Nanobody substitutions against a GGDEF domain-containing protein

The target is a GGDEF domain-containing protein from unclassified Betaproteobacteria.

Target sequence: MIEIELAEIEDRIPTYPPQAQTDIRWLVREVRKLSNLGSRHPQPPASAIYDPLTGLLSGGAYGVRFAMARARAGRNKKMFAVMSIDLPLAANVAAGALSEQEAEETLKQIAARITGCVRETDTVARIDYEKFAVILEDLAMPENAERVKQKIQAALAEPVKLGDRAARAESSISLQFYQTSRPAGSQLH

Starting nanobody, numbered sequentially along the chain: QVQLVESGGGLVQAGGSLRLSCAASGRSISTYLMGWFRQAQGKEREFVATIGRTGGSTYYTNSVKGRFTISRDDATNTVYLQMNSLKPEDTAIYYCAAEKGGFFTIVNDPKDYAYWGQGTQVTVSS

Predicted complex (target, then binder):
């Protein structure tokens, strides 16, 4: 979500002219501040670490886990990957095809399915209304992450039962790879 | 557009089997979620089974689970419904349907399907 996108922008900063680098760093900082202040997920009590709807990590806690995964990857000289998972729920609630309560039930079931596809030590978060993120650490090769993506795609292809109705929402899943033995900002192995 | 033509219906005794076929033309169905619906005389069209896009998962109404199997063959642009252990209450016109498209479908709602065949009659006698 925003923190992953901001981190990707930060990784690319050295590729810009020097005078642009300062401005981009300032913009990243301001977007990060505004994201924290105006988060769609209200600033929180103890539940700030966890999303109360799904029990997954919140977007804020996810950002900390991403930073830790990057640090561990640097020390261990291992690749890690971030998976972004988007669902078309908000538009279908707005169109009246799905009630808000049905969308919340869908999110709960999707969260459980994603969690069932990964190791307990992997990070799973809900980082926006219909956006989930997964951190896959200690990858030997990109094919390991691709297998997890296919497993998640298969699990999410099953319709979600919503009382007497059943809904299929096609997920959009993307992977971003991070490899510490390569130049900063690489998106491939 | 997608044109759908069902075949394989007919009269069968209770406990028998039939295999329905839905031949699609105009476009490949590989990118479509496909479904079977049925309509008994005097009743509204009801959901029977759905199959997701290429290699996708299946979903069945409870009354046909274990007896009916939906499948697809994208190379021949055809969807099938294998109906075993047929009961008189399975008597209906059976329709093949393709989803509206896009990334969201209520799979058991006829309103979420844009393309329909003309139907094939299945009659199960006691």
């Amino acid at each position: 979500m925003i923190e992953i996108e901001l981190a990707e922008i930060e990784d690319r900063i050295p590729t810009y002219p020097p005078q642009a680098q300062t401005d981009i760093r300032w913009l990243v900082r301001e977007v990060r501040k505004l994201s924290n202040l105006g988060s769609r997920h209200p600033q929180p009590p103890a539940s700030a670490i966890y999303d109360p709807l799904t029990g997954l990590l919140s977007g804020g806690a996810y950002g900390v886990r991403f930073a830790m995964a990057r640090a561990r990857a640097g020390r261990n000289k291992k690749m890690f990957a971030v998976m972004s998972i988007d669902l078309p729920l908000a538009a279908n609630v707005a169109a009246g095809a799905l009630s808000e309560q049905e969308a919340e039930e869908t999110l709960k079931q999707i969260a459980a399915r994603i969690t069932g596809c990964v190791r307990e030590t992997d990070t799973v978060a809900r980082i926006d209304y219909e956006k989930f993120a997964v951190i896959l650490e200690d990858l030997a090769m990109p094919e390991n992450a691709e297998r997890v993506k296919q497993k998640i795609q298969a699990a999410l292809a099953e319709p979600v039962k919503l009382g007497d109705r059943a809904a299929r929402a096609e997920s959009s899943i993307s992977l971003q790879f991070y490899q510490t033995s390569r130049p900063a900002g690489s998106q491939l192995h | 557009q997608v044109q759908l033509v069902e075949s394989g219906g007919g009269l069968v005794q209770a406990g028998g089997s039939l295999r329905l076929s839905c031949a699609a033309s105009g476009r490949s169905i590989s990118t479509y979620l496909m479904g079977w619906f049925r309509q008994a005389q005097g009743k509204e069209r009801e959901f029977v089974a759905t199959i997701g896009r290429t290699g996708g998962s299946t979903y069945y109404t409870n009354s046909v689970k274990g007896r009916f199997t939906i499948s697809r063959d994208d190379a021949t642009n055809t969807v099938y419904l294998q109906m075993n252990s047929l009961k008189p209450e399975d008597t209906a016109i059976y329709y093949c349907a393709a989803e509206k498209g896009g990334f969201f479908t209520i799979v058991n709602d006829p309103k979420d399907y844009a393309y329909w065949g003309q139907g094939t009659q299945v009659t199960v006698s006691s």

All structures and binding outcomes here are computed predictions, with no measurements behind them.

The first variant, Y59R+I106T+N108T, is far less likely to bind, by the model. In the starting design, Tyr59 of CDR2 lies against target Pro159 and Ala166. In CDR3, Ile106 touches target Arg165 and Ala167, and Asn108 hydrogen-bonds to the target backbone at Asp164 and Ala166. The variant cannot be placed reliably, and no single substitution can be blamed. The starting design remains the parent, the best design so far, from which each variant is made.

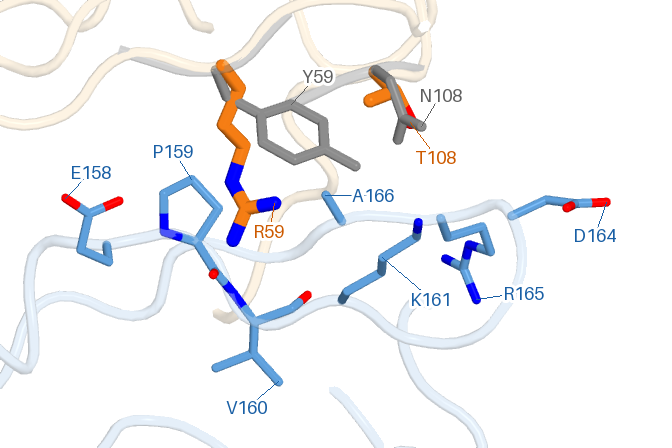
Y59R and N108T laid onto the parent's pose near target Pro159, Asp164 and Ala166, with old side chains gray, new ones orange and target residues blue. Each close-up shows one of several predicted models, with close polar atoms joined by dashes; the text counts only contacts that most of the models share.

F104S, in CDR3, is predicted to be severely damaging. The parent's Phe104 sits among target Asn92, Leu98, Ala167 and Ala169, and with serine no dependable pose emerges. This largely nonpolar patch probably needs a hydrophobic anchor that a small polar side chain cannot supply.

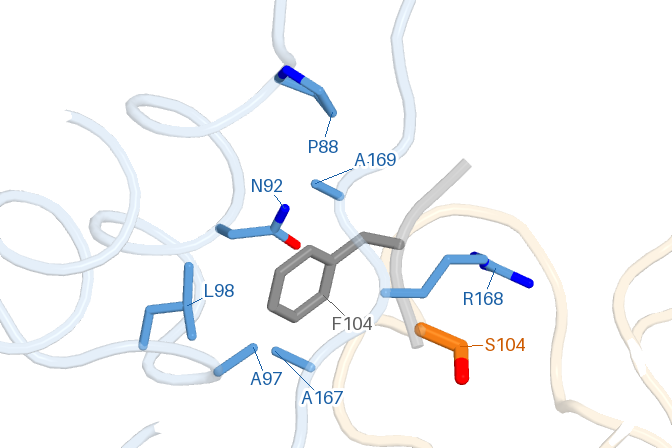
F104S beside target Asn92, Leu98, Ala167 and Ala169.

With F103L+I106D+V107L, all in CDR3, predicted binding is weaker. Leu103 preserves the contacts with target Pro88 and Glu170, and Leu107 keeps valine's contacts while adding target Ala167. Asp106 gives up Ala167 but forms a salt bridge with target Arg165, and binder Thr54 gains hydrogen bonds to target Glu158. These mostly favorable-looking changes do not explain the decline.

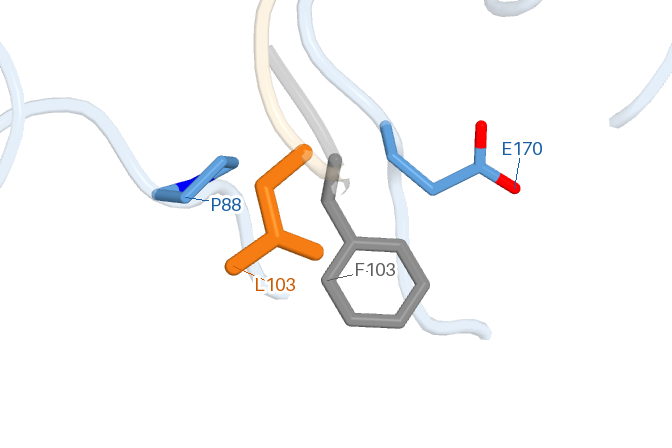
F103L beside target Pro88 and Glu170.

S57P, in CDR2, is predicted to be deleterious. Ser57 hydrogen-bonds to the backbone of target Ala157 and touches Glu158. Proline rests against Ala157, Glu158 and Pro159 but has no hydroxyl, and in this parent the wider contact apparently fails to repay the lost bond.

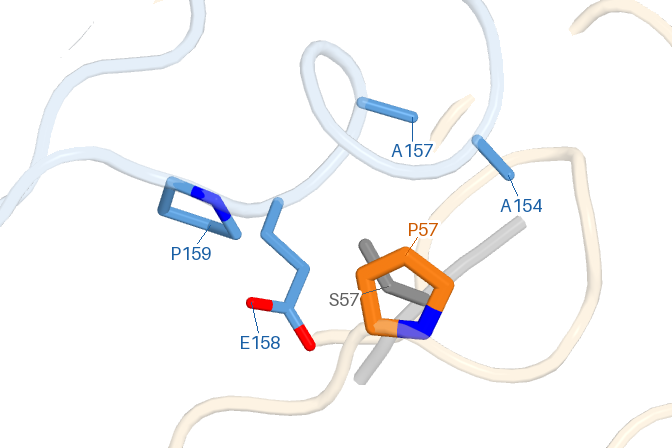
S57P near target Ala157, Glu158 and Pro159.

G52D+F103L gives stronger predicted binding and becomes the parent. Gly52, in CDR2, has no stable contact, whereas Asp52 grazes target Ala157. Leu103 meets target Pro88 and Glu170 as phenylalanine does, keeping the backbone hydrogen bond to Glu170, while binder Ser57 loses touch with target Glu158. The contacts offer no clear reason for the gain.

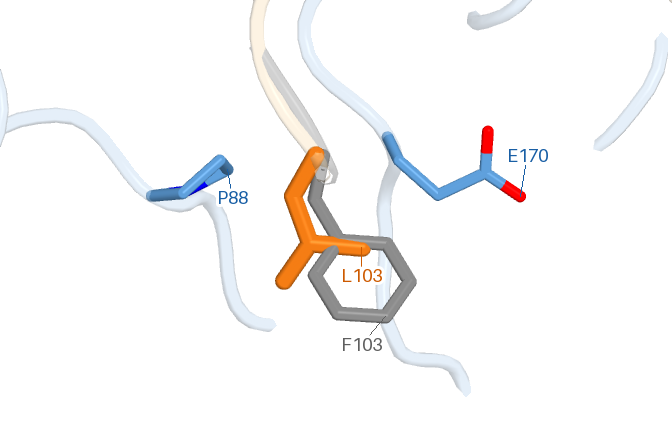
F103L with target Pro88 and Glu170.

L33A+S57P+L103N is predicted to be beneficial, and all three substitutions carry forward. Shortening Leu33 in CDR1 removes most of its contact with target Arg168, and binder Val107 now meets that arginine in place of target Pro159. Binder Arg53 is no longer close to Arg168, which may ease repulsion. Asn103 gives up packing against target Glu170 but keeps the backbone bond, and adds a hydrogen bond to target Asn92. Pro57 again trades a hydrogen bond for packing. Since it was unfavorable alone, the other changes may either offset or accommodate it.

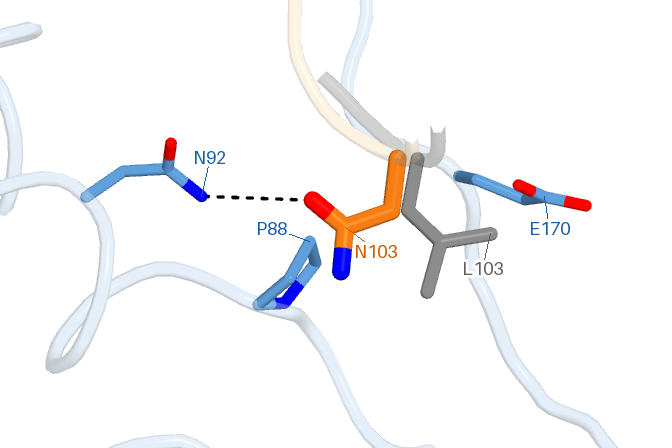
L103N among target Pro88, Asn92 and Glu170.

By the model, the CDR2 variant T50L+D52S+R53N is less likely to bind. Leu50 only skims target Arg168, as threonine does, and Ser52 loses aspartate's faint contact there. Asn53 cannot replace the salt bridge from Arg53 to target Glu170, a plausible source of the decline, though binder Asn103 also loses its bond to target Asn92.

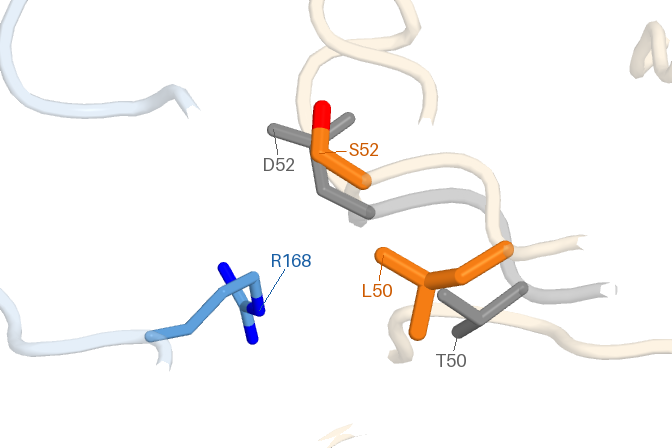
T50L and D52S near target Arg168.

T50W is predicted to be advantageous and joins the parent. Where threonine hardly reaches target Arg168, tryptophan lies against both Arg168 and Pro159. Its broad aromatic ring probably suits the flat guanidinium group and the proline ring. Binder Gly102 and Thr105 each gain a hydrogen bond to Arg168. Together these seem to outweigh binder Arg53 returning close to that positive charge and Asn103 losing its bond to target Asn92.

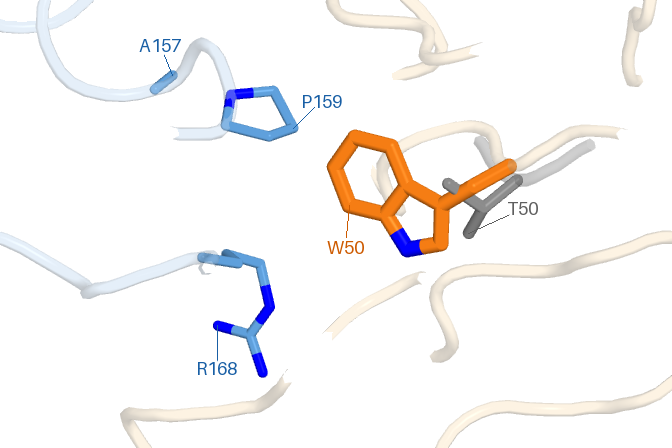
T50W with target Ala157, Pro159 and Arg168.

Predicted binding is far weaker for D52N+R53L+F104G. Asn52 remains marginal, Leu53 loses the salt bridge to target Glu170, and Gly104 vacates the patch around target Leu98. The backbone bond from binder Asn103 to Glu170 also goes, as does a hydrogen bond from Thr105 to target Arg168. The result agrees with F104S, although the lost salt bridge may contribute.

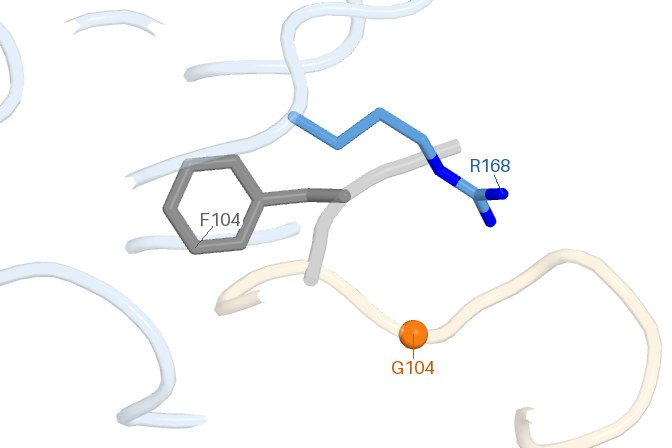
F104G near target Arg168, with the parent laid onto the variant's pose.

F104L+I106V is predicted to be neutral, so the parent stays. Leu104 retains target Asn92, Leu98 and Ala169 while losing Ala97 and Ala167. Val106 keeps target Arg165 but not Ala167, and binder Asn103 regains its bond to Asn92. Somewhat smaller hydrophobic side chains appear sufficient, suggesting that position 104 need not be aromatic.

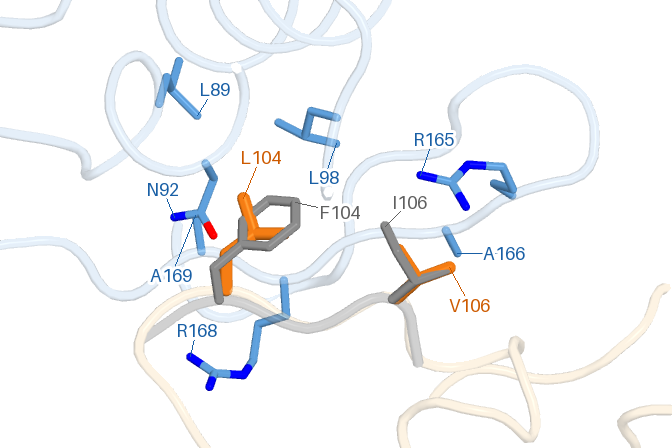
F104L and I106V near target Asn92, Leu98, Arg165 and Ala169.

E99R+F104S, in CDR3, is much less likely to bind, by the model. The parent's Glu99 forms a salt bridge with target Arg168, which another arginine cannot do. Neither Arg99 nor Ser104 holds a lasting target contact, and a new salt bridge from binder Asp52 to Arg168 does not rescue the variant. Because F104S was so unfavorable alone, the cost of the charge reversal is uncertain.

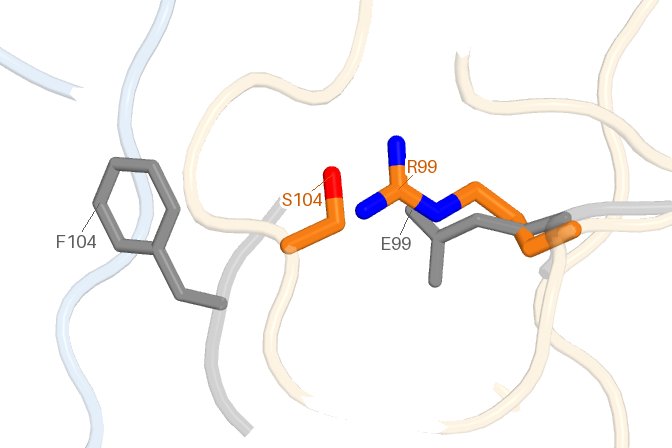
F104S and E99R, with the parent laid onto the variant's pose and no target residue near enough to draw.

D109A is predicted to be tolerated, with essentially no change, and is not kept. Asp109 of CDR3 only brushes target Arg165, and alanine makes no steady contact. This acidic side chain seems to contribute little despite the nearby positive charge.

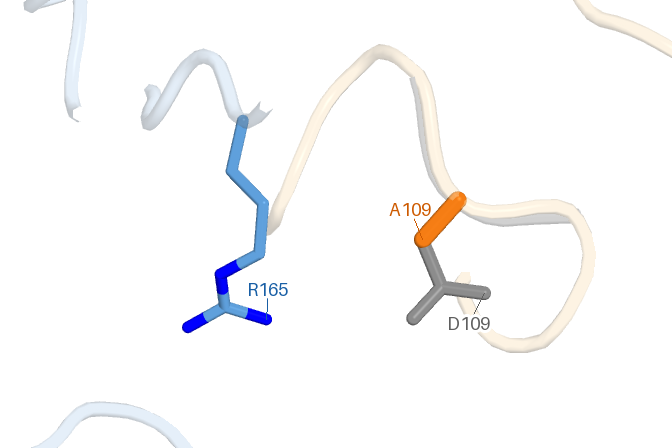
D109A near target Arg165.

Restoring two starting residues with W50T+D52G weakens predicted binding. Thr50 loses tryptophan's packing against target Pro159 and Arg168, and the hydrogen bonds that binder Gly102 and Thr105 gained with it disappear. Position 52 grazes Arg168 either way. This largely mirrors T50W and points to the missing ring, though a role for Asp52 is not excluded.

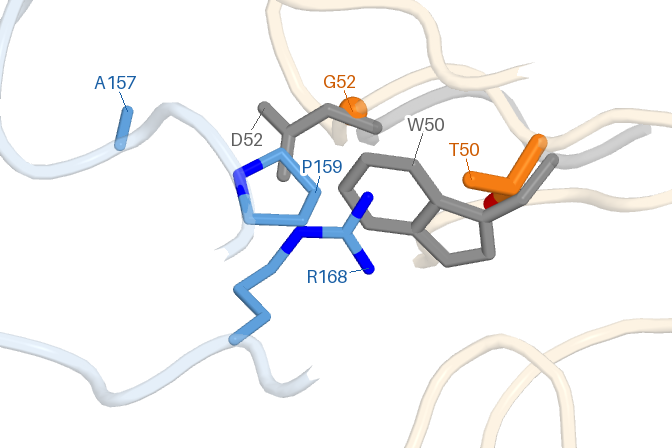
W50T and D52G near target Ala157, Pro159 and Arg168.

T105M+N108Y, in CDR3, is predicted to be strongly deleterious. Met105 keeps the backbone bond to target Arg168 but replaces threonine's side-chain hydrogen bond with packing. Tyr108 lies along target Asp164, Arg165 and Ala166 without asparagine's bonds to the backbone. Both exchange a short polar group for bulk, which suggests that this stretch of the target needs well-placed hydrogen-bond partners.

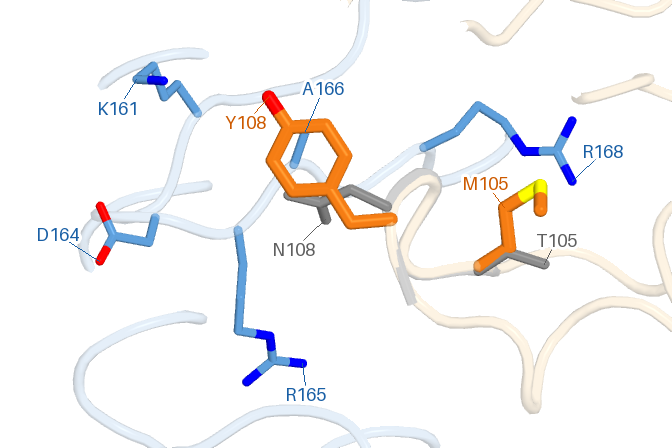
N108Y and T105M along target Asp164, Arg165, Ala166 and Arg168.

For P57W+E99R+N103Y, predicted binding is far weaker. Trp57 keeps target Ala157 and exchanges Glu158 for Ala154. Tyr103 leaves target Pro88 and leans on Glu170, retaining its backbone bond. Arg99 again forfeits the salt bridge to target Arg168, and binder Gly102 and Thr105 lose hydrogen bonds to it, even as Asp52 pairs with it. Phe104 is unchanged here, which strengthens the suspicion against E99R without isolating it.

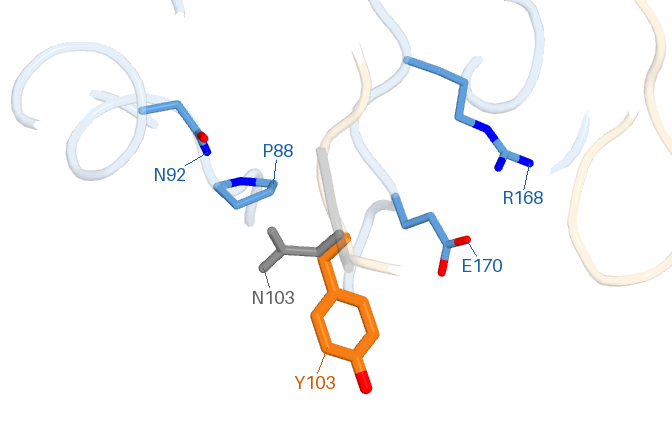
N103Y among target Pro88, Asn92, Arg168 and Glu170.

T105S+V107P+N108K is predicted to be highly damaging. In the parent, these CDR3 residues hydrogen-bond to the target backbone at Arg168, Ala166 and Asp164. The variant has no trustworthy pose, so any explanation is tentative. Proline lacks a backbone NH and may disrupt pairing with Ala166, while lysine removes an amide and would put positive charge near target Arg165.

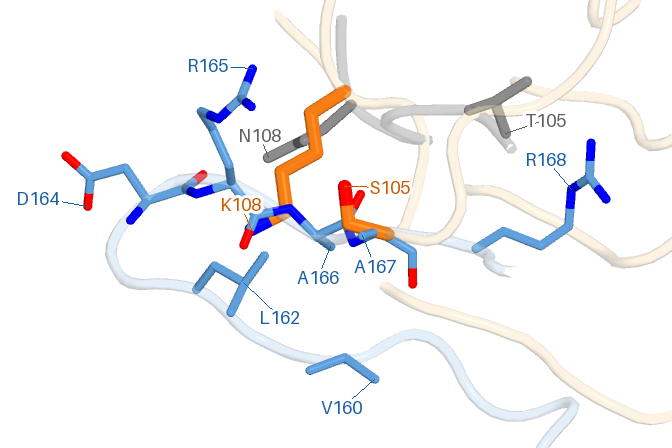
T105S and N108K laid onto the parent's pose near target Asp164, Arg165, Ala166 and Arg168.

The best design overall carries L33A+T50W+G52D+S57P+F103N. By the model, it is far more likely to bind than the starting nanobody, and its interface is predicted with confidence.

Final sequence: QVQLVESGGGLVQAGGSLRLSCAASGRSISTYAMGWFRQAQGKEREFVAWIDRTGGPTYYTNSVKGRFTISRDDATNTVYLQMNSLKPEDTAIYYCAAEKGGNFTIVNDPKDYAYWGQGTQVTVSS

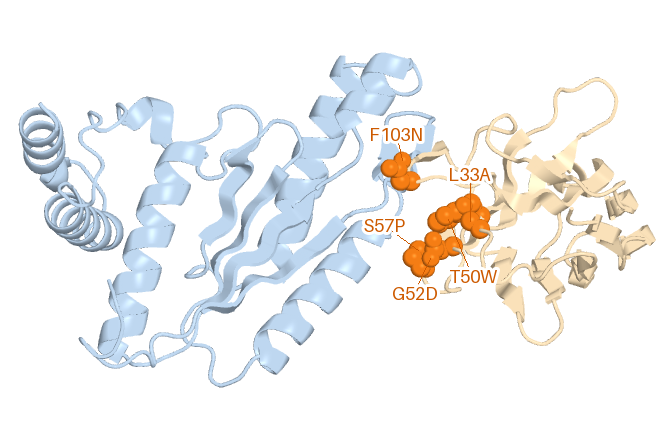
The whole final complex, with the target pale blue, the binder pale orange and side chains that differ from the start shown as orange spheres.

The predictions favor a CDR3 that runs along the target from Asp164 to Glu170, with binder positions 103, 105 and 107 pairing backbone to backbone with Glu170, Arg168 and Ala166. Position 104 needs a substantial hydrophobic side chain for the patch around target Leu98, either phenylalanine or apparently leucine. Short hydrogen-bonding residues suit 105 and 108, as threonine and asparagine, while isoleucine or valine serves at 106 and asparagine fits at 103.

Around target Arg168, the predictions favor tryptophan at binder position 50, the only improvement isolated by a single substitution, and probably an acidic residue at 99. Binder Arg53 appears worth keeping for its salt bridge to target Glu170. Ala33, Asp52, Pro57 and Asn103 are supported only in combination. The changes to avoid are a very small or small polar residue at 104 and, judging from combined substitutions, positive charge at 99, proline at 107, and bulk in place of the hydrogen bonds at 105 and 108.